Minibinder variants against a Pseudomonas DUF985 protein

The binder covers a patch of strands and loops on a DUF985 domain-containing protein from Pseudomonas. A cluster of phenylalanines and a proline offers a nonpolar surface, bordered by arginines and aspartates. The binder has 67 residues and meets this patch mainly through its first helix.

Target sequence: MHPRARQLIERLGLDAHPEGGFYRRLFVASQRDAQGRAASSAILFLLPGGVVSRWHQVDADELWHFHEGDPLQLLIADAPGSPRCELLGPVEGEQLPQRAVPAHAWQAARSTGAYTLVGCSVAPEFQFAGFRLLADDQHAQAQWPQLVGEYPELL

Starting binder: GVDPDVDKLTELEVINAGDRLMFGARRVENGSPEEAKKARARMAEIKAKLSKKELKRVKAYMKKNMQ

A model of the two together, with the target as the first chain:
């Protein structure tokens, strides 16, 4: 693991995430919907080089915000076929510092280099019950064969 | 060890500890033998840093949010 990534994990108190990478929730909104779900929540998220964020799904819209490190490859599947790839990073070429993933889309990510530190905000708030890994869901794997077949390293 | 009556967790820290324990439990149930072993060790580390009062709060949060 790159020394800066190790330093960031320690200084920011980041913990391992089941999808891969390291995170810490820093924000849960004070406003709530009729069912008591907070309007949003946000984490810091770090992906060291060689560590993937595995295919996962959340029941909320998600914004990824680039903060530090190398650009990140964000893979998004919200329609049949091959996933699209979007580059998250400083404003350069095709990179944008902010990218959105619609609710219920399958998503995965990896750093293009030594590490990437991002913010991830979801609306409404993240809930454990609304989070799924593709690796844990054989029915979803059968419905999304290109994610499994073309990106086995992300399962 | 940790004084059982200490309670220094913020509400956000309760949520974070509870989510980490629920993720661990899911890896134990659904993961490979290697993932399950790592998840059990991490869950034990998280619990060991909590007082009995703190763990009770975290477990109460988990009961409301586990499915």
């Amino acid at each position: 693991m790159h020394p800066r990534a190790r330093q960031l994990i320690e200084r920011l108190g980041l913990d391992a995430h089941p999808e891969g990478g390291f995170y810490r929730r820093l924000f849960v909104a004070s406003q709530r919907d009729a069912q008591g779900r907070a309007a949003s929540s946000a984490i810091l998220f770090l992906l060291p080089g060689g560590v993937v964020s595995r295919w996962h799904q959340v029941d909320a819209d998600e914004l990824w915000h680039f903060h530090e490190g190398d650009p990140l490859q964000l893979l998004i599947a919200d329609a049949p076929g091959s996933p699209r790839c979007e580059l998250l990073g400083p404003v350069e070429g095709e990179q944008l510092p902010q990218r959105a993933v619609p609710a219920h889309a399958w998503q995965a990510a990896r750093s293009t280099g030594a590490y990437t530190l991002v913010g991830c905000s979801v609306a409404p708030e993240f809930q454990f019950a609304g989070f799924r890994l593709l690796a844990d869901d054989q029915h979803a794997q059968a419905q999304w064969p290109q994610l499994v077949g073309e990106y086995p390293e992300l399962l | 060890g940790v004084d059982p009556d200490v309670d220094k967790l913020t509400e956000l820290e309760v949520i974070n500890a509870g989510d980490r324990l629920m993720f661990g439990a899911r890896r134990v149930e659904n993961g490979s033998p290697e993932e399950a072993k790592k998840a059990r060790a991490r869950m034990a580390e998280i619990k060991a840093k909590l007082s009995k009062k703190e763990l009770k709060r975290v477990k109460a949060y988990m009961k409301k949010n586990m499915q």

All structures and outcomes here are computed, with effects on binding judged from modelled complexes rather than measured. Mutations always refer to the binder, and each variant is built on the baseline, the best design so far.

Variant 1 combines p.Leu12Ile and p.Asp19Met in the first helix. Leu12 rests against target Arg25 and Leu26, and Asp19 forms a salt bridge with that same arginine. Incorporating the pair is predicted to reduce affinity. The binder adopts a different pose, with Ile12 on target Cys85, Leu87 and Glu94, and Met19 on target Arg110 and Thr112. Losing the salt bridge may release the helix from its site.

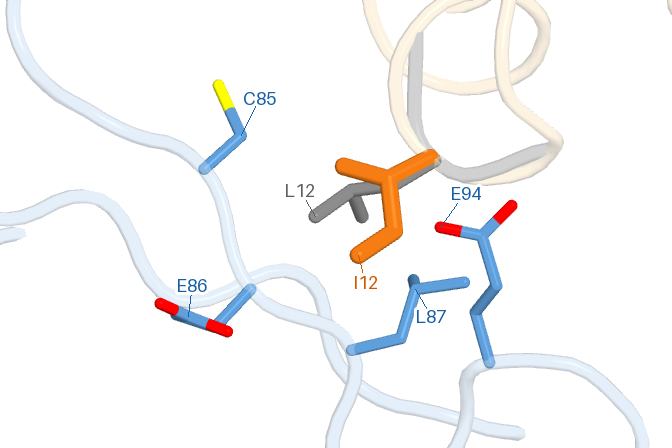
p.Leu12Ile near target Cys85, Leu87 and Glu94 in an overlay, with the old side chain gray, the new one orange and target residues blue. Dashes in these pictures mark polar contacts in a single prediction; the text goes by what most predictions agree on, which may be fewer bonds.

Variant 2 carries p.Asp19Ser and p.Arg20Pro, replacing residues that pair with target Arg25 and Asp15, respectively. Predicted binding after these mutations is far worse than the baseline's. No reliable pose emerges. Both charges are gone, and proline probably also disturbs the helix, since it lacks a backbone hydrogen bond donor.

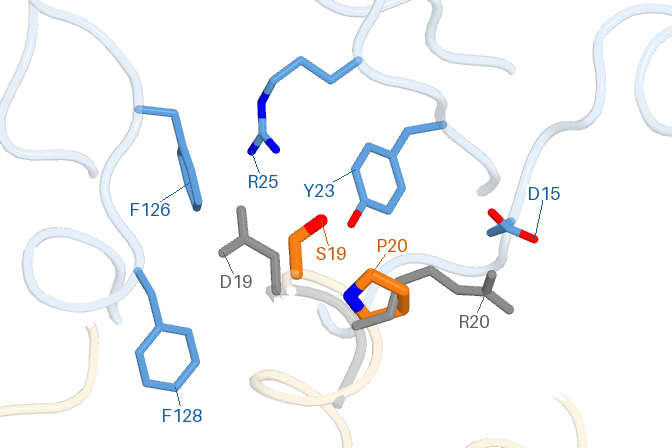
p.Asp19Ser and p.Arg20Pro, overlaid on the baseline pose beside target Asp15, Tyr23 and Arg25.

Variant 3 introduces p.Arg26Met and p.Glu35Tyr. Arg26 lies against target Phe128 and hydrogen bonds to the backbone of target Phe131, while Glu35, in the second helix, pairs with target Arg54. With both changes, modelled affinity drops sharply. The binder cannot be placed with confidence, and either lost polar contact could be responsible.

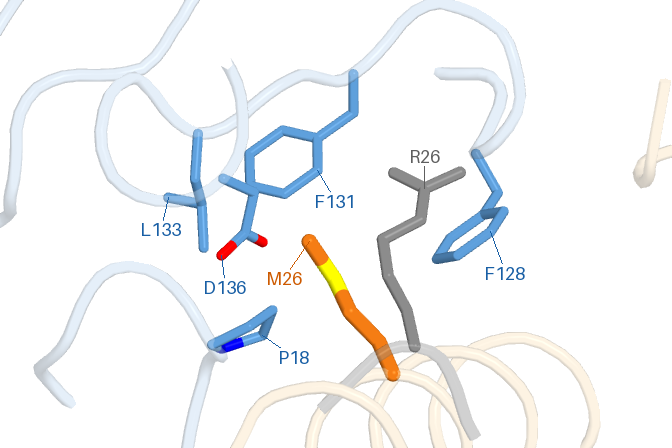
p.Arg26Met with target Pro18, Phe128 and Phe131.

Variant 4 has p.Met22Val and p.Gln67Met. Met22 contacts target Phe128, and the binder's terminal Gln67 contacts target Ala129. Should the binder carry both, its affinity is expected to fall steeply. The model finds no dependable arrangement. Valine is short, branched and a poor helix former, which may matter, although its effect is not isolated.

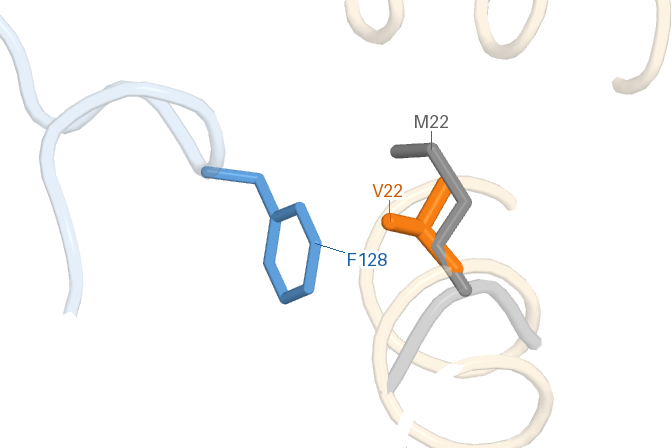
p.Met22Val beside target Phe128.

Variant 5 changes the same partners of target Phe128 and Ala129 through p.Met22Leu and p.Gln67Glu. Given these mutations, the model expects essentially unaltered binding, and the baseline stays. Leu22 keeps the phenylalanine contact, while Glu67 only grazes the alanine. Leucine seems an adequate nonpolar substitute, and close contact at the terminus looks dispensable.

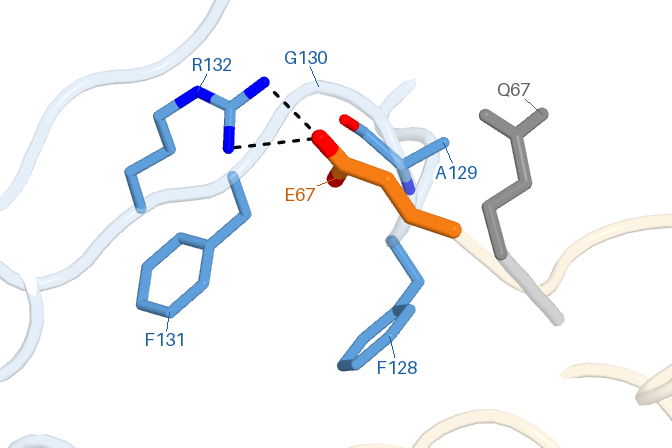
p.Gln67Glu near target Phe128, Ala129 and Gly130.

Variant 6 makes p.Asp19Met alone, replacing the acid paired with target Arg25. Put simply, the binder is predicted to stick less tightly. The pose again changes, bringing Met19 against target Gln73, Arg110 and Thr112. This mutation is enough to displace the binder, suggesting that the salt bridge helps set its position.

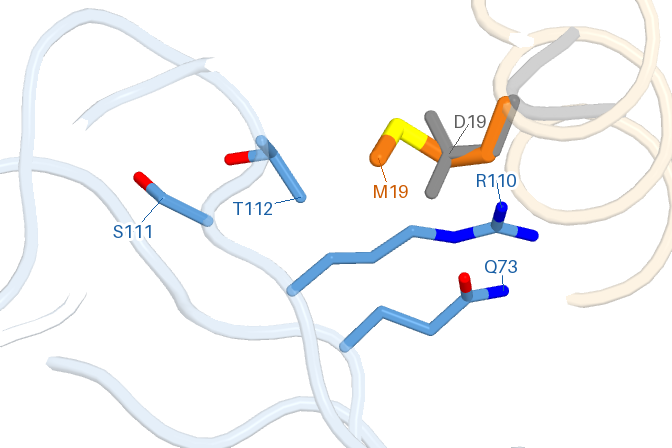
p.Asp19Met in an overlay with target Gln73, Arg110 and Thr112.

Variant 7 reverses a charge with p.Arg27Asp. Arg27 touches target Pro18 and pairs with target Asp136, but sits near the like charge of target Arg54. Incorporating aspartate lowers predicted affinity. Asp27 hardly reaches the proline, and binder Glu35 loses its bridge to target Arg54. Target Asp136 gains a salt bridge from binder Arg26 and a hydrogen bond from binder Asn30, apparently too little to compensate.

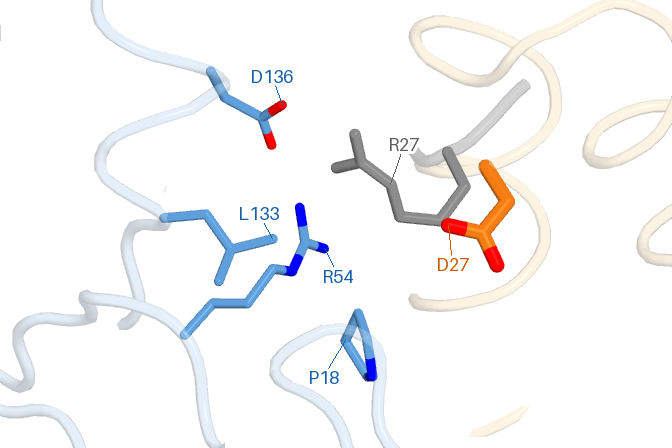
p.Arg27Asp among target Pro18, Arg54 and Asp136.

Variant 8 joins p.Asp19Met to p.Arg26Ala, altering the partner of target Arg25 and the residue that meets target Phe128 and Phe131. Computed binding is much worse than the baseline's, with no convincing pose. The penalty exceeds that of p.Asp19Met alone, so trimming binder position 26 probably removes further support.

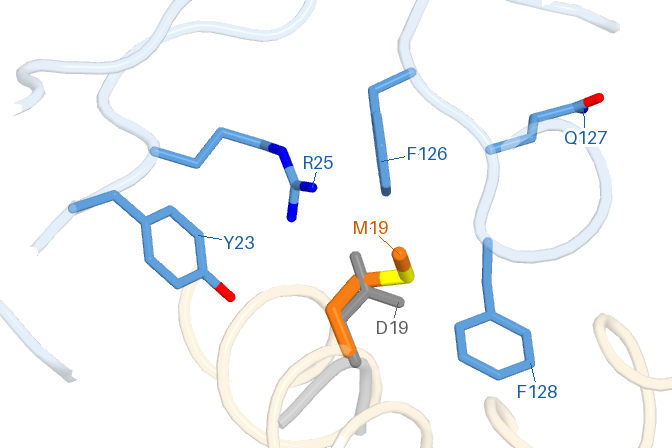
p.Asp19Met, overlaid on the baseline pose near target Tyr23, Arg25 and Phe126.

Variant 9 contains p.Ile15Tyr and p.Glu35Arg. Ile15 leans on target Arg25, and Glu35 bridges to target Arg54. In the event of both mutations, affinity is predicted to decrease greatly. The binder's placement becomes uncertain. Repulsion between arginines is one plausible cause, and crowding by the tyrosine is another.

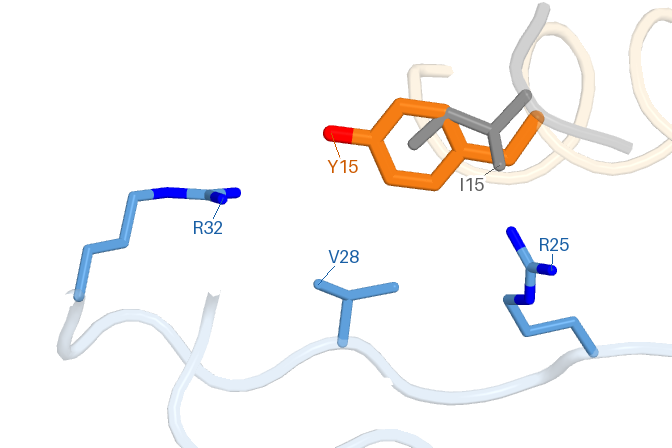
p.Ile15Tyr with target Arg25, Val28 and Arg32.

Variant 10 is p.Leu12Trp, at the leucine lying on target Arg25 and Leu26. Should the binder carry tryptophan here, its modelled affinity falls a long way. No trustworthy pose results, perhaps because the large indole ring cannot fit between the helix and the target strand.

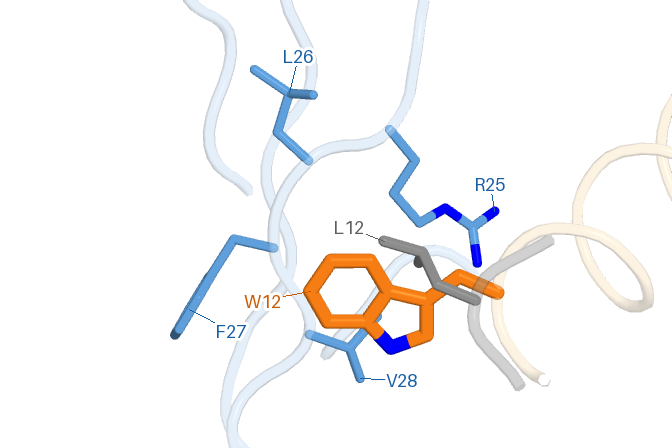
p.Leu12Trp beside target Arg25, Leu26, Phe27 and Val28.

Variant 11 pairs p.Arg20His with p.Phe23Ile. Arg20 forms a salt bridge with target Asp15, and Phe23 nestles among target His17, Pro18, Phe126, Phe128 and Phe131. Given these changes, the model expects diminished binding. His20 touches target Asp15 and Tyr23 without a salt bridge, and Ile23 retains only target Pro18 and Phe128. Isoleucine probably underfills the aromatic pocket, though either mutation may contribute.

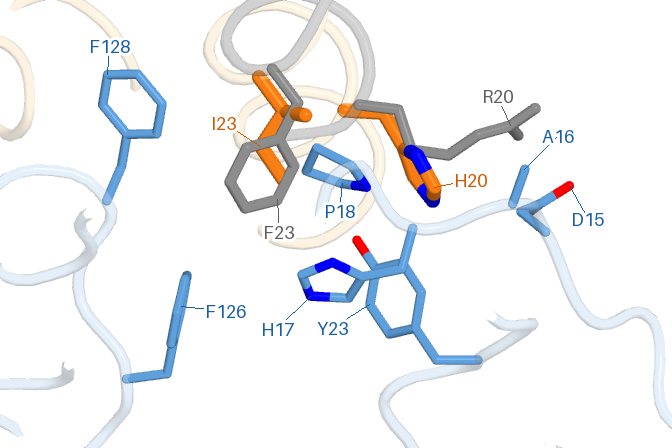
p.Arg20His and p.Phe23Ile with target Asp15, Pro18, Tyr23 and Phe128.

Variant 12 brings together p.Leu12Ile and p.Asn30Lys. Leu12 meets target Arg25 and Leu26, and Asn30 meets target Asp136. In short, this binder is predicted to stick more tightly, and it becomes the baseline. Ile12 contacts target Arg25, Phe27 and Val28, while Lys30 stays against the aspartate. A better fit to the strand or a favorable nearby charge could explain the gain, though the lysine forms no salt bridge.

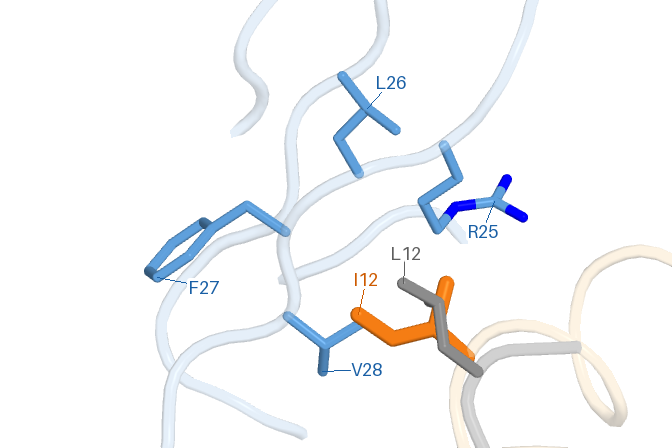
p.Leu12Ile beside target Arg25, Leu26, Phe27 and Val28.

Variant 13 applies p.Ile12Tyr and p.Phe23Ser to that strand contact and to the ring in the target's aromatic pocket. Incorporating them is expected to reduce affinity severely. The model cannot settle on a pose. Tyrosine may be too bulky, as tryptophan seems to be, and serine would leave the pocket largely empty.

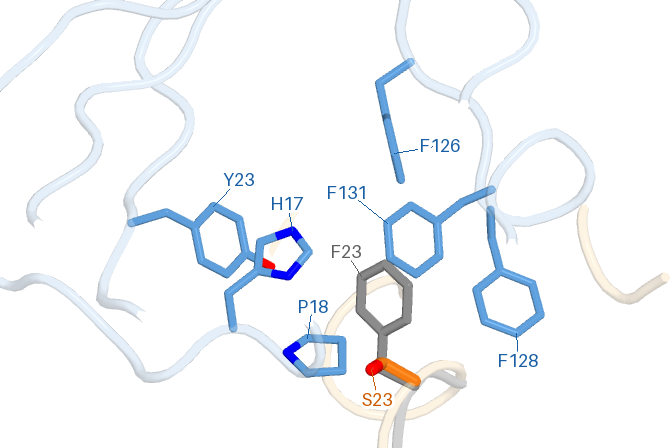
p.Phe23Ser, overlaid on the baseline pose among target His17, Pro18, Phe126, Phe128 and Phe131.

Variant 14 carries p.Ile15Ala, at a contact with target Arg25, and p.Phe23Tyr, in the aromatic pocket. Predicted binding is about level with the baseline's, and neither mutation is kept. Ala15 only brushes the arginine, binder Tyr23 preserves the pocket contacts, and binder Arg20 gains contact with target Tyr23. The ring appears to matter more than bulk at binder position 15.

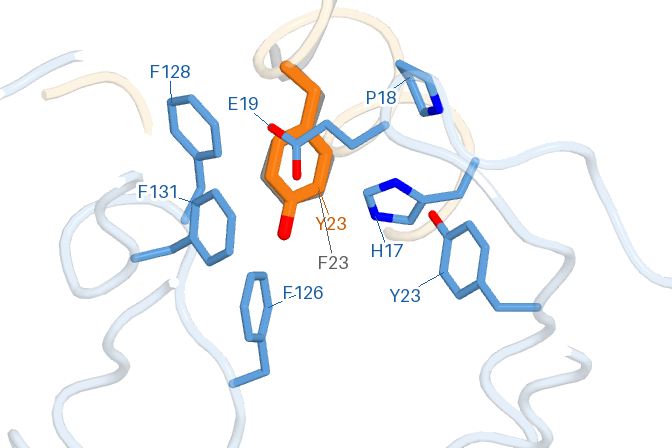
p.Phe23Tyr among target His17, Pro18, Phe126, Phe128 and Phe131.

Variant 15 makes only p.Arg20Asn, replacing the arginine bridged to target Asp15. With this mutation, predicted affinity increases, and the variant becomes the baseline. Asn20 hydrogen bonds to both Asp15 and Tyr23 of the target. A compact amide that reaches both partners may suit this spot better than a long, flexible charged chain.

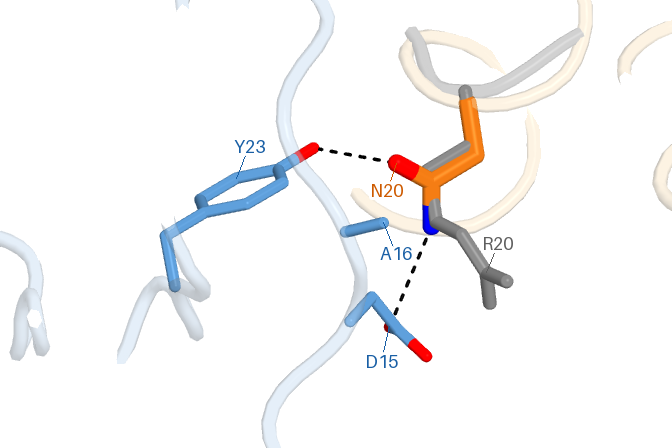
p.Arg20Asn with target Asp15, Ala16 and Tyr23.

Variant 16 combines p.Asp19Glu and p.Asn65Leu. Asp19 pairs with target Arg25, while Asn65, in the third helix, skims target Phe128 and Ala129. Should the binder carry both, its computed affinity falls sharply. Glu19 keeps the salt bridge and adds a hydrogen bond to target Tyr23, and Leu65 makes no lasting contact. Despite some new packing nearby, binder Ile15 loses target Arg25, binder Asn16 loses a hydrogen bond to it, and binder Phe23 loses target His17. The longer acid may nudge the helix out of place, but the leucine cannot be excluded.

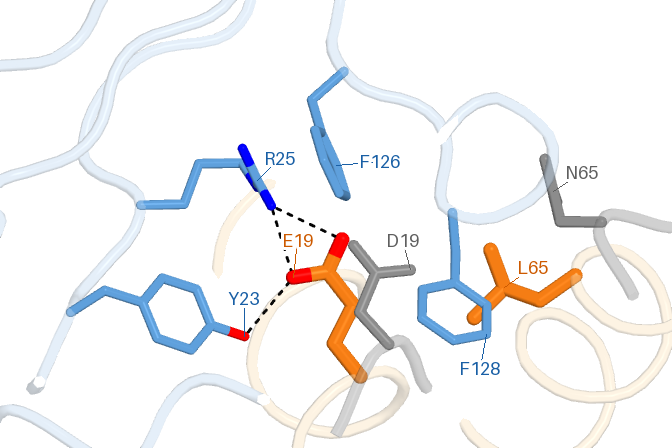
p.Asp19Glu and p.Asn65Leu with target Tyr23, Arg25 and Phe128.

Variant 17 introduces p.Ala25Leu and p.Arg26Met. Ala25 has no consistent target contact, and Arg26 at this stage simply rests on target Phe128. Given the pair, the model expects improved binding, and both enter the baseline. Met26 spans target Pro18 and Phe128, plausibly a better match for that nonpolar surface. Leu25 has no consistent contact either, so any contribution is probably indirect. The result also casts suspicion on p.Glu35Tyr in variant 3, although the background differs.

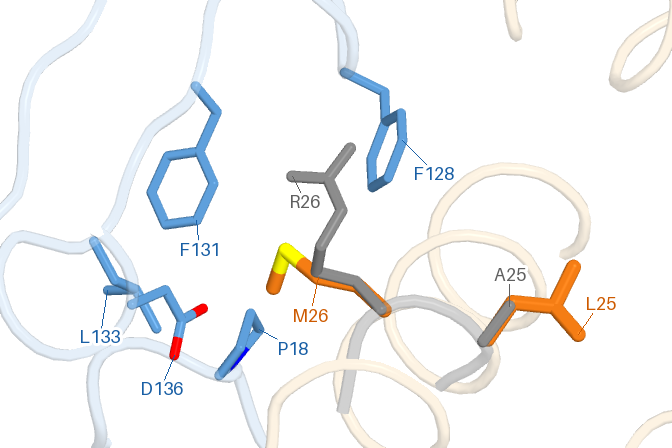
p.Ala25Leu and p.Arg26Met with target Pro18, Phe128 and Phe131.

Variant 18 has p.Asn20Val and p.Met26Phe. Asn20 hydrogen bonds to target Asp15 and Tyr23, and Met26 covers target Pro18 and Phe128. Put simply, the binder is predicted to hold far less tightly. Phe26 keeps those contacts and adds target Leu133, but Val20 merely rests on the aspartate, and binder Asn16 loses a hydrogen bond to target Arg25. The lost polar contacts probably outweigh the added packing.

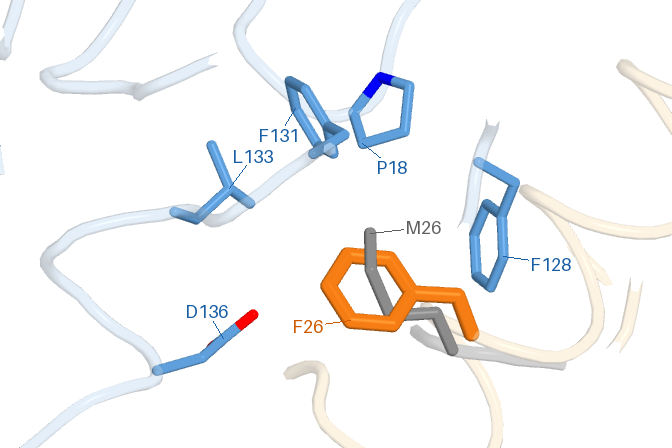
p.Met26Phe with target Pro18, Phe128 and Leu133.

Variant 19 pairs p.Asn20Ala with p.Met22Asn, replacing the amide bonded to target Asp15 and Tyr23 and the methionine on target Phe128. Incorporating both reduces predicted affinity. Ala20 scarcely reaches the tyrosine, while Asn22 still meets the phenylalanine. The missing hydrogen bonds and a polar group against a nonpolar ring may each carry a cost.

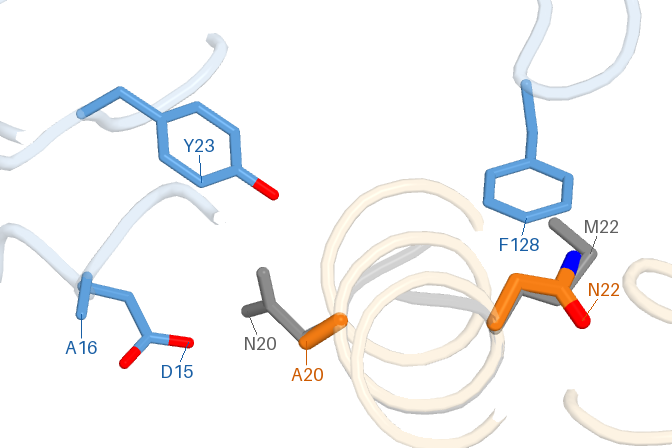
p.Asn20Ala and p.Met22Asn with target Asp15, Tyr23 and Phe128.

The best design overall is variant 17, carrying p.Leu12Ile, p.Arg20Asn, p.Ala25Leu, p.Arg26Met and p.Asn30Lys. Its predicted binding is far better than the starting binder's, and its interface is modelled with confidence.

Final binder: GVDPDVDKLTEIEVINAGDNLMFGLMRVEKGSPEEAKKARARMAEIKAKLSKKELKRVKAYMKKNMQ

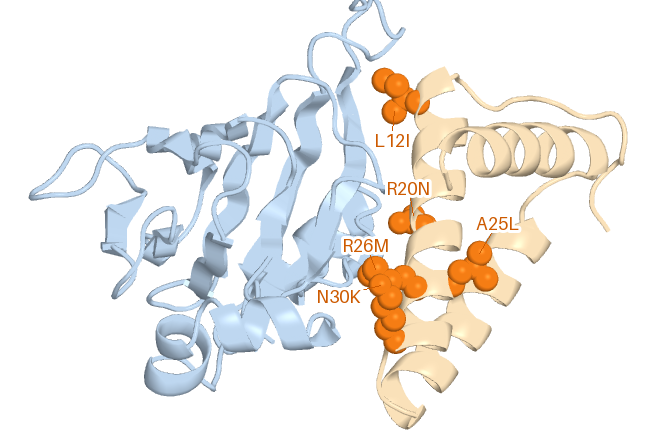
The whole final complex, with the target pale blue, the binder pale orange and side chains that differ from the start as orange spheres.

Against this target, the predictions favor a helix that combines closely fitted polar contacts with nonpolar packing. Binder Asn16 and Asp19 hold target Arg25, and a short amide at binder position 20 links target Asp15 and Tyr23. Binder position 23 needs an aromatic ring, phenylalanine or tyrosine, for the pocket. Beside it, methionine or leucine at 22 and methionine at 26 cover target Phe128, while isoleucine at 12 suits the strand at target Phe27. Around the rim, the best design places binder Arg27 and Lys30 by target Asp136, binder Glu35 by target Arg54, and binder Arg42 by target Asp15.

The predictions disfavor tryptophan at binder position 12, methionine at 19 and aspartate at 27, each tested alone. With less certainty, the paired mutations warn against other replacements of Asp19, proline within the helix, tyrosine at 12, small nonpolar residues at 20, valine or asparagine at 22, loss of the ring at 23 and loss of the acid at 35.